Side-chain replacements in an antibody Fv designed against a STAS/SEC14 domain-containing protein

Target, a STAS/SEC14 domain-containing protein from Cytophagales: MKSLHHESNLEVTHLLKPNILYCNWIGPQTTEGIKQSGAVILDLQVRHAFRKILNDNTQVVGPWHLAARWTADEWFPAMVNAGMTHFAWVLSPNVFAETSAKRALPTGDVVTTFKSYDDAFAWLTDKP

Starting Fv, numbered sequentially along each chain: VH: QVQLVQSGAEVKKPGASVKVSCKASGYTFDIYFIHWVRQAPGQGLEYMGWIDLFFGIANYAQKFQGRVTMTRDTSISTVYMEVRRLRSDDTAVYYCATIGPNLDVWGQGTLVTVSS VL: DIVMTQSPSSLSASVGDRVTITCRASQNIDDYLHWYQHEPGKAPKLLIYAATNLEGGVTSRFSGSGSGTDFTLTISTLQPEDFATYYCLQYDTSPDTFGGGTKVDIK

In silico complex, binder last:
Amino acid sequence: MKSLHHESNLEVTHLLKPNILYCNWIGPQTTEGIKQSGAVILDLQVRHAFRKILNDNTQVVGPWHLAARWTADEWFPAMVNAGMTHFAWVLSPNVFAETSAKRALPTGDVVTTFKSYDDAFAWLTDKP
Amino acid sequence: QVQLVQSGAEVKKPGASVKVSCKASGYTFDIYFIHWVRQAPGQGLEYMGWIDLFFGIANYAQKFQGRVTMTRDTSISTVYMEVRRLRSDDTAVYYCATIGPNLDVWGQGTLVTVSS
Amino acid sequence: DIVMTQSPSSLSASVGDRVTITCRASQNIDDYLHWYQHEPGKAPKLLIYAATNLEGGVTSRFSGSGSGTDFTLTISTLQPEDFATYYCLQYDTSPDTFGGGTKVDIK
Repeated sequence: MKSLHHESNLEVTHLLKPNILYCNWIGPQTTEGIKQSGAVILDLQVRHAFRKILNDNTQVVGPWHLAARWTADEWFPAMVNAGMTHFAWVLSPNVFAETSAKRALPTGDVVTTFKSYDDAFAWLTDKP
Repeated sequence: QVQLVQSGAEVKKPGASVKVSCKASGYTFDIYFIHWVRQAPGQGLEYMGWIDLFFGIANYAQKFQGRVTMTRDTSISTVYMEVRRLRSDDTAVYYCATIGPNLDVWGQGTLVTVSS
Repeated sequence: DIVMTQSPSSLSASVGDRVTITCRASQNIDDYLHWYQHEPGKAPKLLIYAATNLEGGVTSRFSGSGSGTDFTLTISTLQPEDFATYYCLQYDTSPDTFGGGTKVDIK
């Protein structure tokens, strides 16, 4: 695996063999931090043409609902337009973070949510 | 076909600021990011950072963090790059560009001269 | 930041010569490397993208090879319009970084 981005709130790793972009979010997330990190992930998507993203919120705590509409209505459409086909979202066990994620879901079926990394990973590796 | 047209040359004193514009024309729907690169006299190309065109969020190389601000005005398909607290070693030609597979287009360059 | 070590820093060559220019990355960047041609007073021009792919409209005299940490740009038969400075650019890890450049002069 190869580290592509490393900040206190987000680690992004390329899982080389399955060709998956792994986004591991850590701790509380601010609206500004989510938007900044989202733009960084979009840059990586555009430059490397990833198709499958594993988004891990298991370490996210607290609410981030103020960024939920932006995520659903702006970020996800941009990622799909840039070639993302499958987004596996491992939900936080924290109820406030989980609720924020549910509000951030886009329309359509590009995103599937999971409670565990292993299930998300298995689902993504079964995709083309 | 995409074109990037930059604002004209500037002469500034140390301590001033400069704001360079970059206007995109043509088929711009596939442009996600505008990158900024500069070249000082006798030096190589130096990457400065990017601004995304969907959200208006910028990312800067660490050397430029705190002195450079990138913004956009989507109504006129223009991005701006501002360098504050200019020093003589900021004298350079500044380029805006799209960088990436299938679309690599550069502006004509903007000479910024910082002299006392 | 990833350091791109480009060599030579300059060379002199005659029209018709075969020219090779190298870049070495400080870490594995797979094939995420572009080659640019730059004449003073003009904008840089993309020659090779993703280490080995010729950009549309660029003469086939240019070719790129390599992956990982070692990359080569080759000009098979140097022409008068090829006298310029050449740069590699890595885009694997943020921030993007250029090599120091190779100036190709008329002998």

All structures and binding outcomes here were computed, and none was measured.

1. The first design combined heavy-chain Tyr32→Val / light-chain Tyr32→Val. The heavy-chain tyrosine had packed against target Val46, Asn81 and Ala82 and hydrogen-bonded to Asn81, while the light-chain one packed against and hydrogen-bonded to target His48. Computed binding was far weaker than for the starting parent. No reliable complex emerged, plausibly because valine has neither tyrosine's reach nor its hydroxyl.

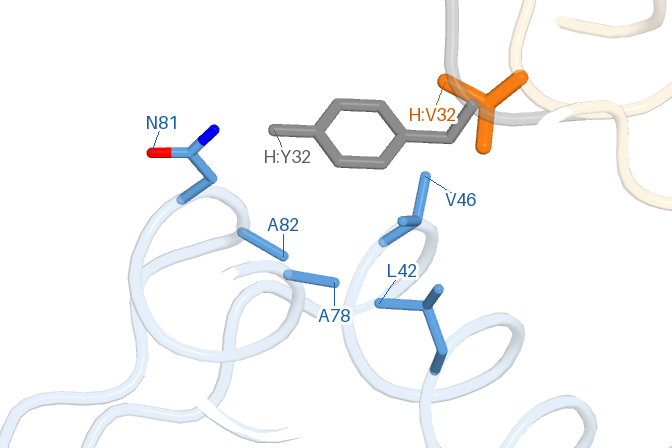
Heavy-chain Tyr32→Val near target Val46, Asn81 and Ala82, with the old side chain gray, the new one orange and target residues blue. Throughout, dashed lines are the polar contacts of just the one model drawn; a bond that most other predictions lack is treated as absent in the text.

2. Next came heavy-chain Phe33→Tyr / Ile99→Pro with light-chain Tyr32→Phe. Phe33 had rested on target Leu42, Asp43 and Val46, Ile99 had no stable contact, and light-chain Tyr32 held target His48. With these replacements, binding was likely to be much poorer. The binder could not be placed with confidence. An added hydroxyl, a removed hydroxyl or a proline-constrained loop could each have been responsible.

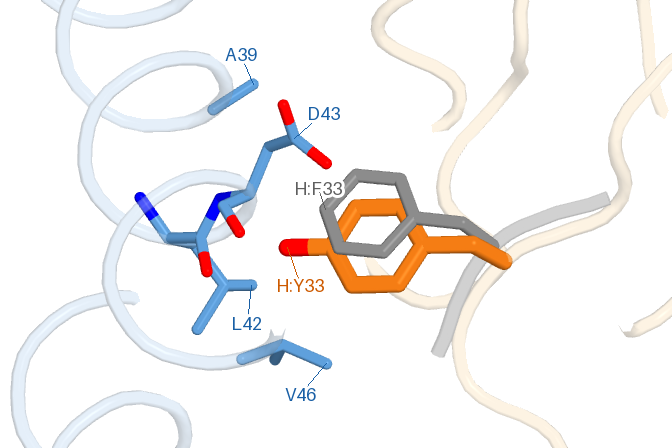
Heavy-chain Phe33→Tyr, overlaid on the parent's pose, near target Leu42, Asp43 and Val46.

3. Heavy-chain Asp52→Ser changed a CDR-H2 residue that only grazed target Ala39. Relative to the parent, it seemed to favor complex formation strongly, and this design became the parent. Serine made no lasting contact, so the gain may have come from removing a charge that was costly to bury beside a nonpolar patch.

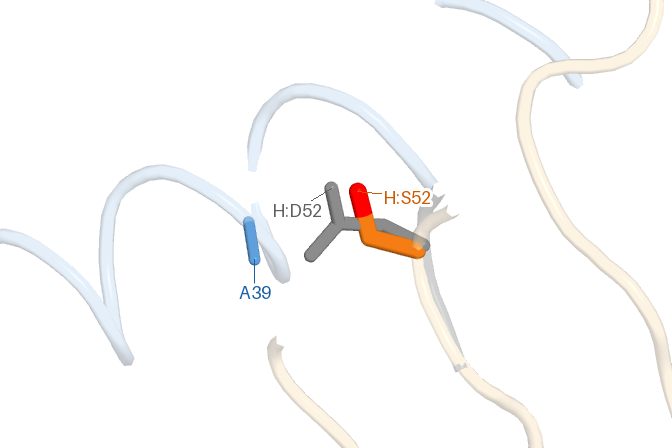
Heavy-chain Asp52→Ser beside target Ala39.

4. This design carried heavy-chain Tyr32→Thr / Phe55→Gln and light-chain Tyr91→Leu. Tyr32 had gripped target Val46, Asn81 and Ala82, Phe55 filled a pocket of target Ala39, Leu42, Trp70, Glu74, Trp75 and Ala78, and Tyr91 lay against target Arg47. Predicted binding fell sharply. The pose shifted, putting Thr32 on target Ala39 and Leu42 and Gln55 on target Gln36, with Leu91 hardly engaged. Giving up these aromatic anchors together probably unseated the binder.

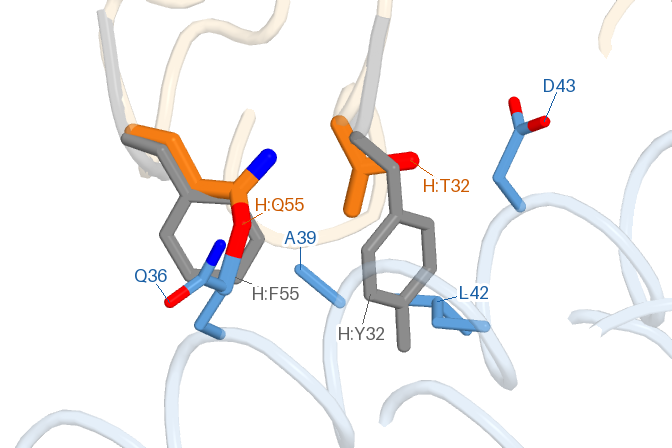
Heavy-chain Phe55→Gln / Tyr32→Thr near target Gln36, Ala39 and Leu42, with the parent overlaid on the new pose.

5. Heavy-chain Phe55→Leu / Asp104→Asn altered the residue in the target's Trp70/Trp75 pocket and a CDR-H3 residue without stable contacts. The pair was predicted to be favorable for binding and was carried forward. Leu55 kept the pocket contacts apart from target Ala78, and Asn104 stayed off the target. Light-chain Asp92 gained a hydrogen bond to target His48, and light-chain Tyr91 swapped packing on target Arg47 for a backbone hydrogen bond. Leucine apparently suited the pocket, though neither replacement could be credited alone.

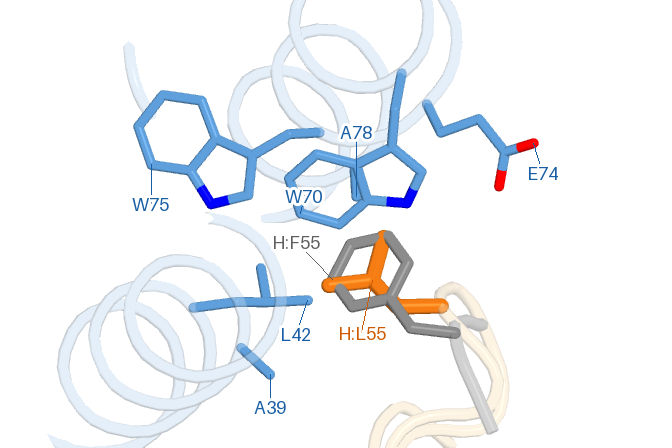
Heavy-chain Phe55→Leu among target Ala39, Leu42, Trp70, Glu74, Trp75 and Ala78.

6. In heavy-chain Phe54→Ala / Gly100→Ala / Pro101→Arg, the phenylalanine had packed on target Ala78 and Asn81, the glycine had no regular partner, and the proline brushed target Val46 and Arg47. Modelled target engagement improved, making this the new parent. Ala54 only skimmed the target, Ala100 and Arg101 made no stable contact, and heavy-chain Tyr32 lost its bond to the target Asn81 side chain. The contacts did not explain the gain.

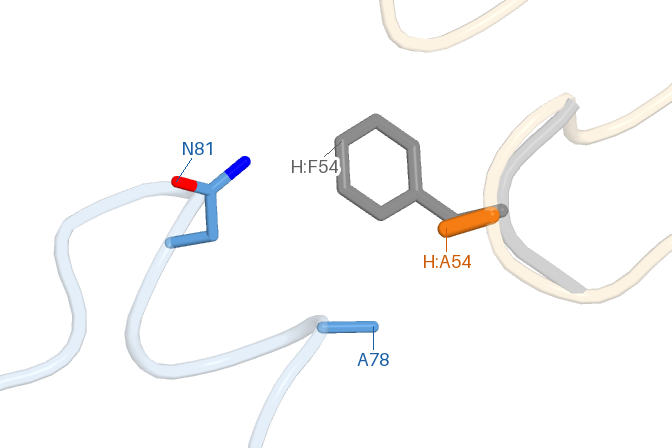
Heavy-chain Phe54→Ala near target Ala78 and Asn81.

7. Heavy-chain Trp50→Met / Leu55→Met were joined by light-chain Asp92→Gln. Trp50 had covered target Ala39, Val40 and Asp43, Leu55 occupied the pocket, and Asp92 formed a salt bridge with target Lys2 and hydrogen bonds with target His48. The calculation gave much weaker binding. Met55 stayed in the pocket, but Met50 reached only Asp43, and Gln92 kept just a backbone bond to His48. Losing both a broad ring and a charge pair was the likely cost.

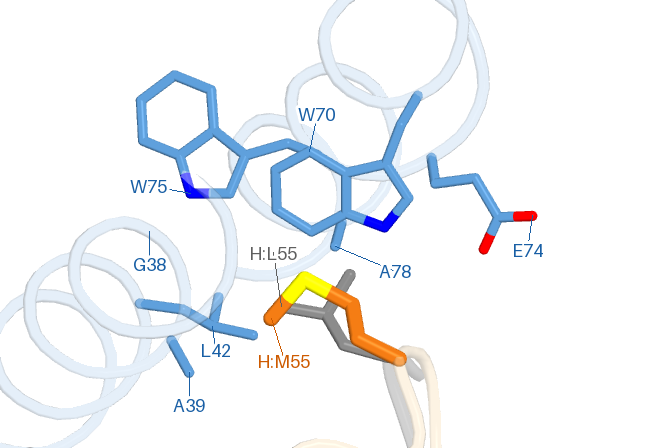
Heavy-chain Leu55→Met near target Ala39, Leu42, Trp70 and Trp75.

8. Heavy-chain Ile57→Glu replaced a side chain lying along target Lys35, Gln36 and Ala39. Binding was expected to be far poorer, and no dependable pose was found. Although Lys35 might look like a partner for glutamate, this site probably needed nonpolar packing against the helix.

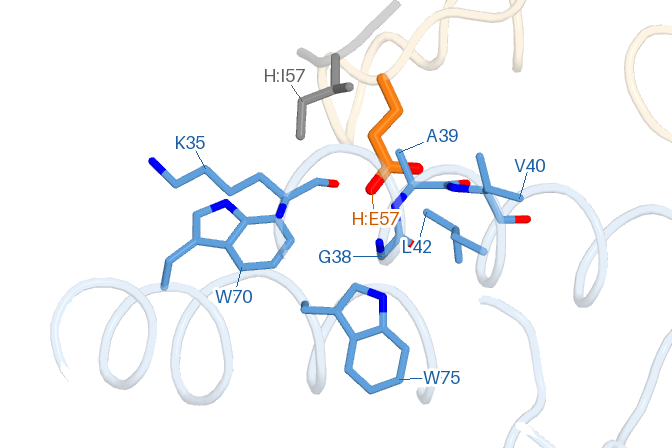
Heavy-chain Ile57→Glu, overlaid on the parent's pose, near target Lys35 and Ala39.

9. Light-chain Tyr91→Asp changed a residue whose backbone hydrogen-bonded to target Arg47. Against the parent, it appeared to disfavor complex formation strongly. Asp91 did form a salt bridge with Arg47, and some heavy-chain contacts appeared, but light-chain Tyr32 and Asp92 lost their hydrogen bonds to target His48. The tyrosine may have been supporting that network.

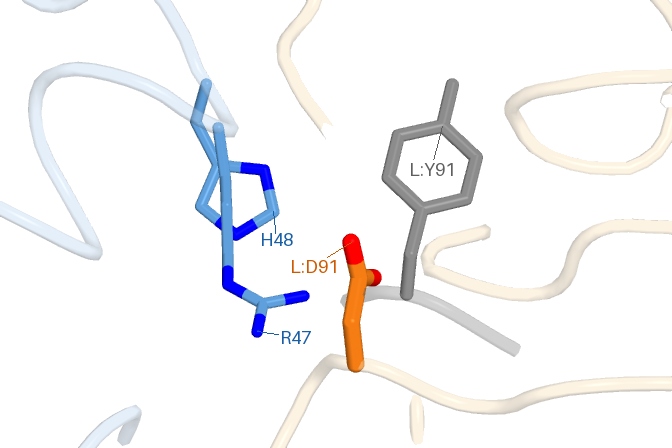
Light-chain Tyr91→Asp beside target Arg47 and His48.

10. Heavy-chain Phe33→Ile was combined with light-chain Tyr91→Asp / Asp96→Tyr. Phe33 had spanned target Leu42, Asp43 and Val46, while the Tyr91 backbone and the Asp96 carboxylate both held target Arg47. The predicted change was a large loss of binding. In a shifted pose, Ile33 packed only on Asp43, and heavy-chain Tyr32 let go of target Asn81 and Ala82. Asp91 took over the Arg47 salt bridge as Tyr96 barely reached it, but relocating the charge apparently could not offset the lost packing.

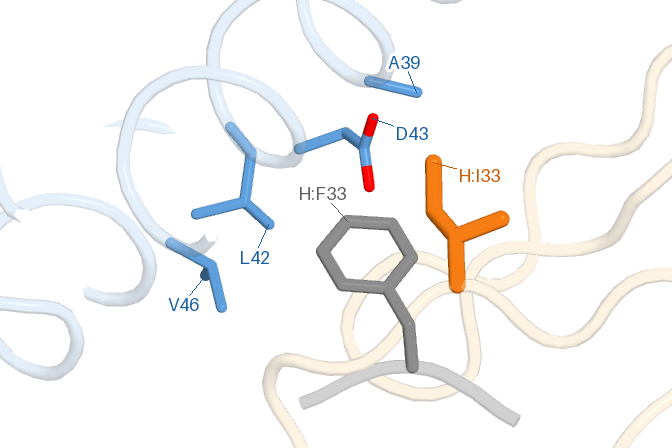
Heavy-chain Phe33→Ile near target Leu42, Asp43 and Val46.

11. Heavy-chain Phe33→Leu altered only the ring resting on target Leu42, Asp43 and Val46. It was modelled as unfavorable for binding. Leucine kept Asp43 and Val46 but missed Leu42, suggesting that being hydrophobic was not enough without the ring's reach.

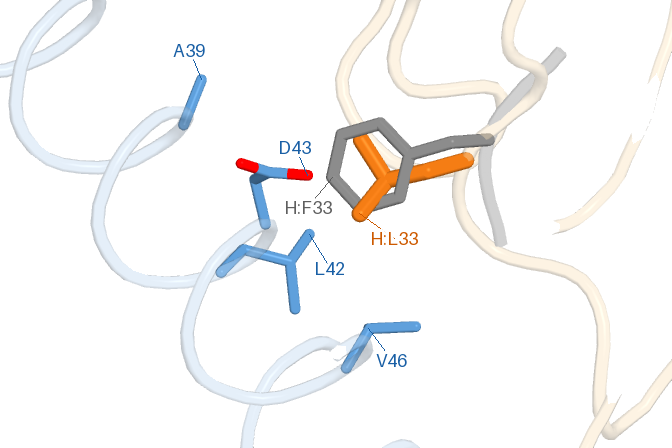
Heavy-chain Phe33→Leu near target Leu42, Asp43 and Val46.

12. Heavy-chain Phe33→Trp put a larger ring on the same patch of target Leu42, Asp43 and Val46. Predicted target engagement was greatly reduced. Tryptophan packed only on Val46, heavy-chain Tyr32 loosened its hold on target Asn81 and Ala82, and heavy-chain Ala58 lost its backbone bond to target Gln36. The indole was probably too bulky to let its neighbors settle.

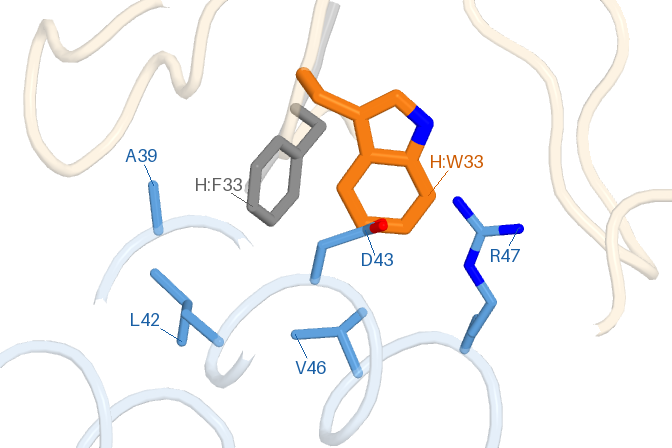
Heavy-chain Phe33→Trp near target Leu42, Asp43, Val46 and Arg47.

13. Heavy-chain Phe33→Tyr / light-chain Asp96→Ile changed that same ring and a salt-bridge partner of target Arg47. Binding was computed to be far weaker. Tyr33 preserved the packing and added hydrogen bonds to the target backbone at Ala39 and Asp43, whereas Ile96 merely leaned on Arg47. The lost salt bridge was the more obvious suspect, although tyrosine was never tested alone.

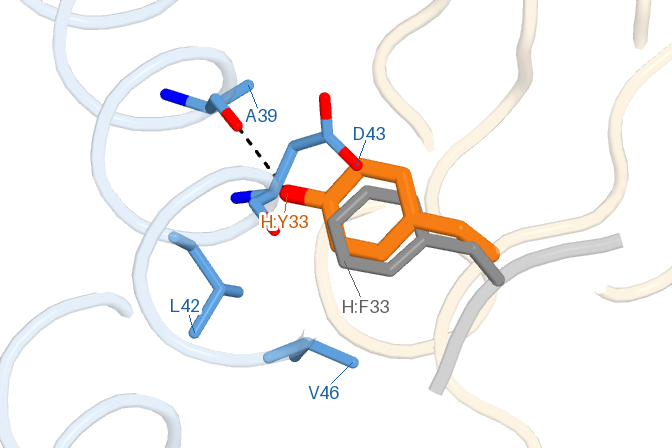
Heavy-chain Phe33→Tyr near target Ala39, Leu42, Asp43 and Val46.

14. Heavy-chain Leu55→Ser replaced the side chain nestled among target Ala39, Leu42, Trp70, Glu74 and Trp75. With serine there, binding was likely to be much poorer. The prediction settled on no trustworthy pose, presumably because a small polar residue could not fill this largely hydrophobic pocket.

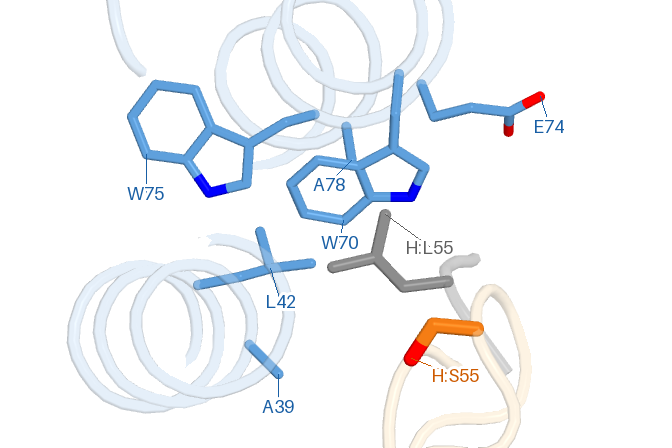
Heavy-chain Leu55→Ser near target Leu42, Trp70 and Trp75.

15. Heavy-chain Leu55→Ala / light-chain Asp92→Glu shortened the pocket residue and lengthened the partner of target Lys2 and His48. Compared with the parent, the pair seemed to work strongly against complex formation. Glu92 kept the salt bridge and backbone bond, though not the side-chain bond to His48, while Ala55 touched only target Trp70. The underfilled pocket probably mattered more.

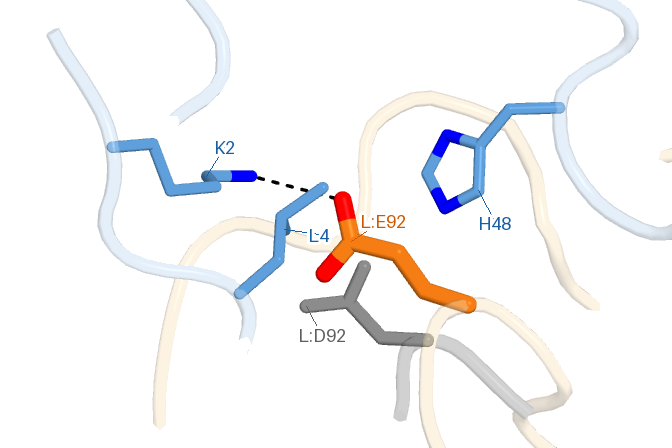
Light-chain Asp92→Glu near target Lys2, Leu4 and His48.

16. Heavy-chain Ser52→Met / Ala58→Asn changed a serine in marginal contact with target Leu42 and an alanine whose backbone bonded to target Gln36. Predicted binding decreased. Met52 packed on target Ala39, but Asn58 lost the Gln36 bond, and heavy-chain Tyr32 slid from target Val46 and Asn81 toward Leu42 and Ala78. Added bulk may have nudged the loops out of position.

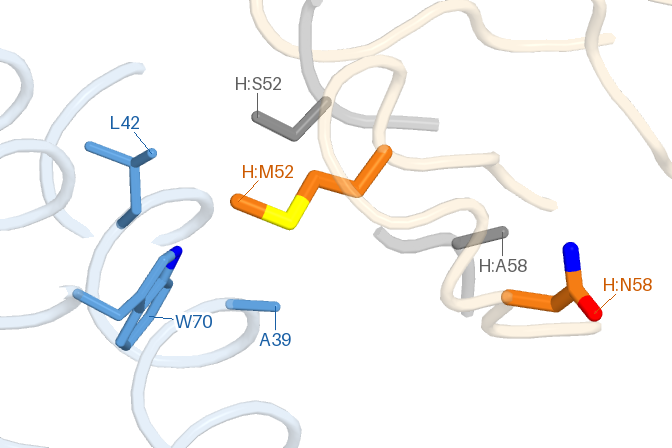
Heavy-chain Ser52→Met / Ala58→Asn near target Ala39, Leu42 and Trp70.

17. Light-chain Ser94→Asp placed a charge where serine had lightly touched target Asp43 and Arg47. It was predicted to be unfavorable for binding. Asp94 formed a salt bridge with Arg47 but also sat close to Asp43, and that repulsion probably outweighed the gain.

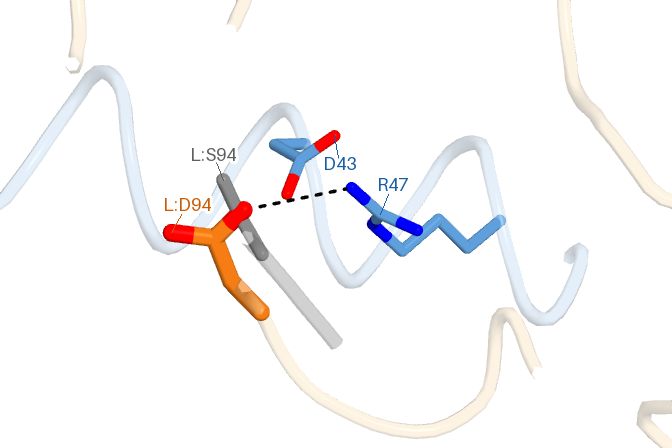
Light-chain Ser94→Asp beside target Asp43 and Arg47.

The best overall was design 6, predicted to bind far better than the start and with a confidently modelled interface. It carried heavy-chain Asp52→Ser / Phe54→Ala / Phe55→Leu / Gly100→Ala / Pro101→Arg / Asp104→Asn and an unchanged light chain.

Final Fv: VH: QVQLVQSGAEVKKPGASVKVSCKASGYTFDIYFIHWVRQAPGQGLEYMGWISLALGIANYAQKFQGRVTMTRDTSISTVYMEVRRLRSDDTAVYYCATIARNLNVWGQGTLVTVSS VL: DIVMTQSPSSLSASVGDRVTITCRASQNIDDYLHWYQHEPGKAPKLLIYAATNLEGGVTSRFSGSGSGTDFTLTISTLQPEDFATYYCLQYDTSPDTFGGGTKVDIK

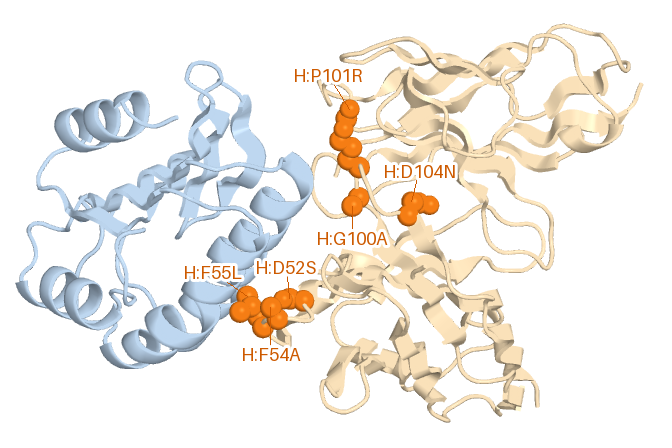
The whole final complex, with the target pale blue, the binder pale orange and side chains that differ from the start as orange spheres.

For this target, the predictions favored closely fitted nonpolar packing from the heavy chain. That meant leucine at 55 in the target's Trp70/Trp75 pocket (phenylalanine also fitted), isoleucine at 57 along target Lys35 to Ala39, and phenylalanine at 33 across target Leu42, Asp43 and Val46. Heavy-chain Trp50 covered target Ala39, Val40 and Asp43, and heavy-chain Tyr32 held target Asn81, though neither was varied alone. Small, neutral serine suited heavy-chain position 52, and no ring was needed at 54.

On the light chain, the predictions favored keeping the existing polar network: Asp30 and Asp92 with target Lys2, Tyr32 and Asp92 with target His48, and Tyr91 and Asp96 with target Arg47. They argued against small or polar residues at heavy-chain 55, negative charge at heavy-chain 52 or 57, and resizing heavy-chain Phe33. Extra aspartates at light-chain 91 or 94 were also best avoided, since each lowered predicted binding despite making a new salt bridge with target Arg47.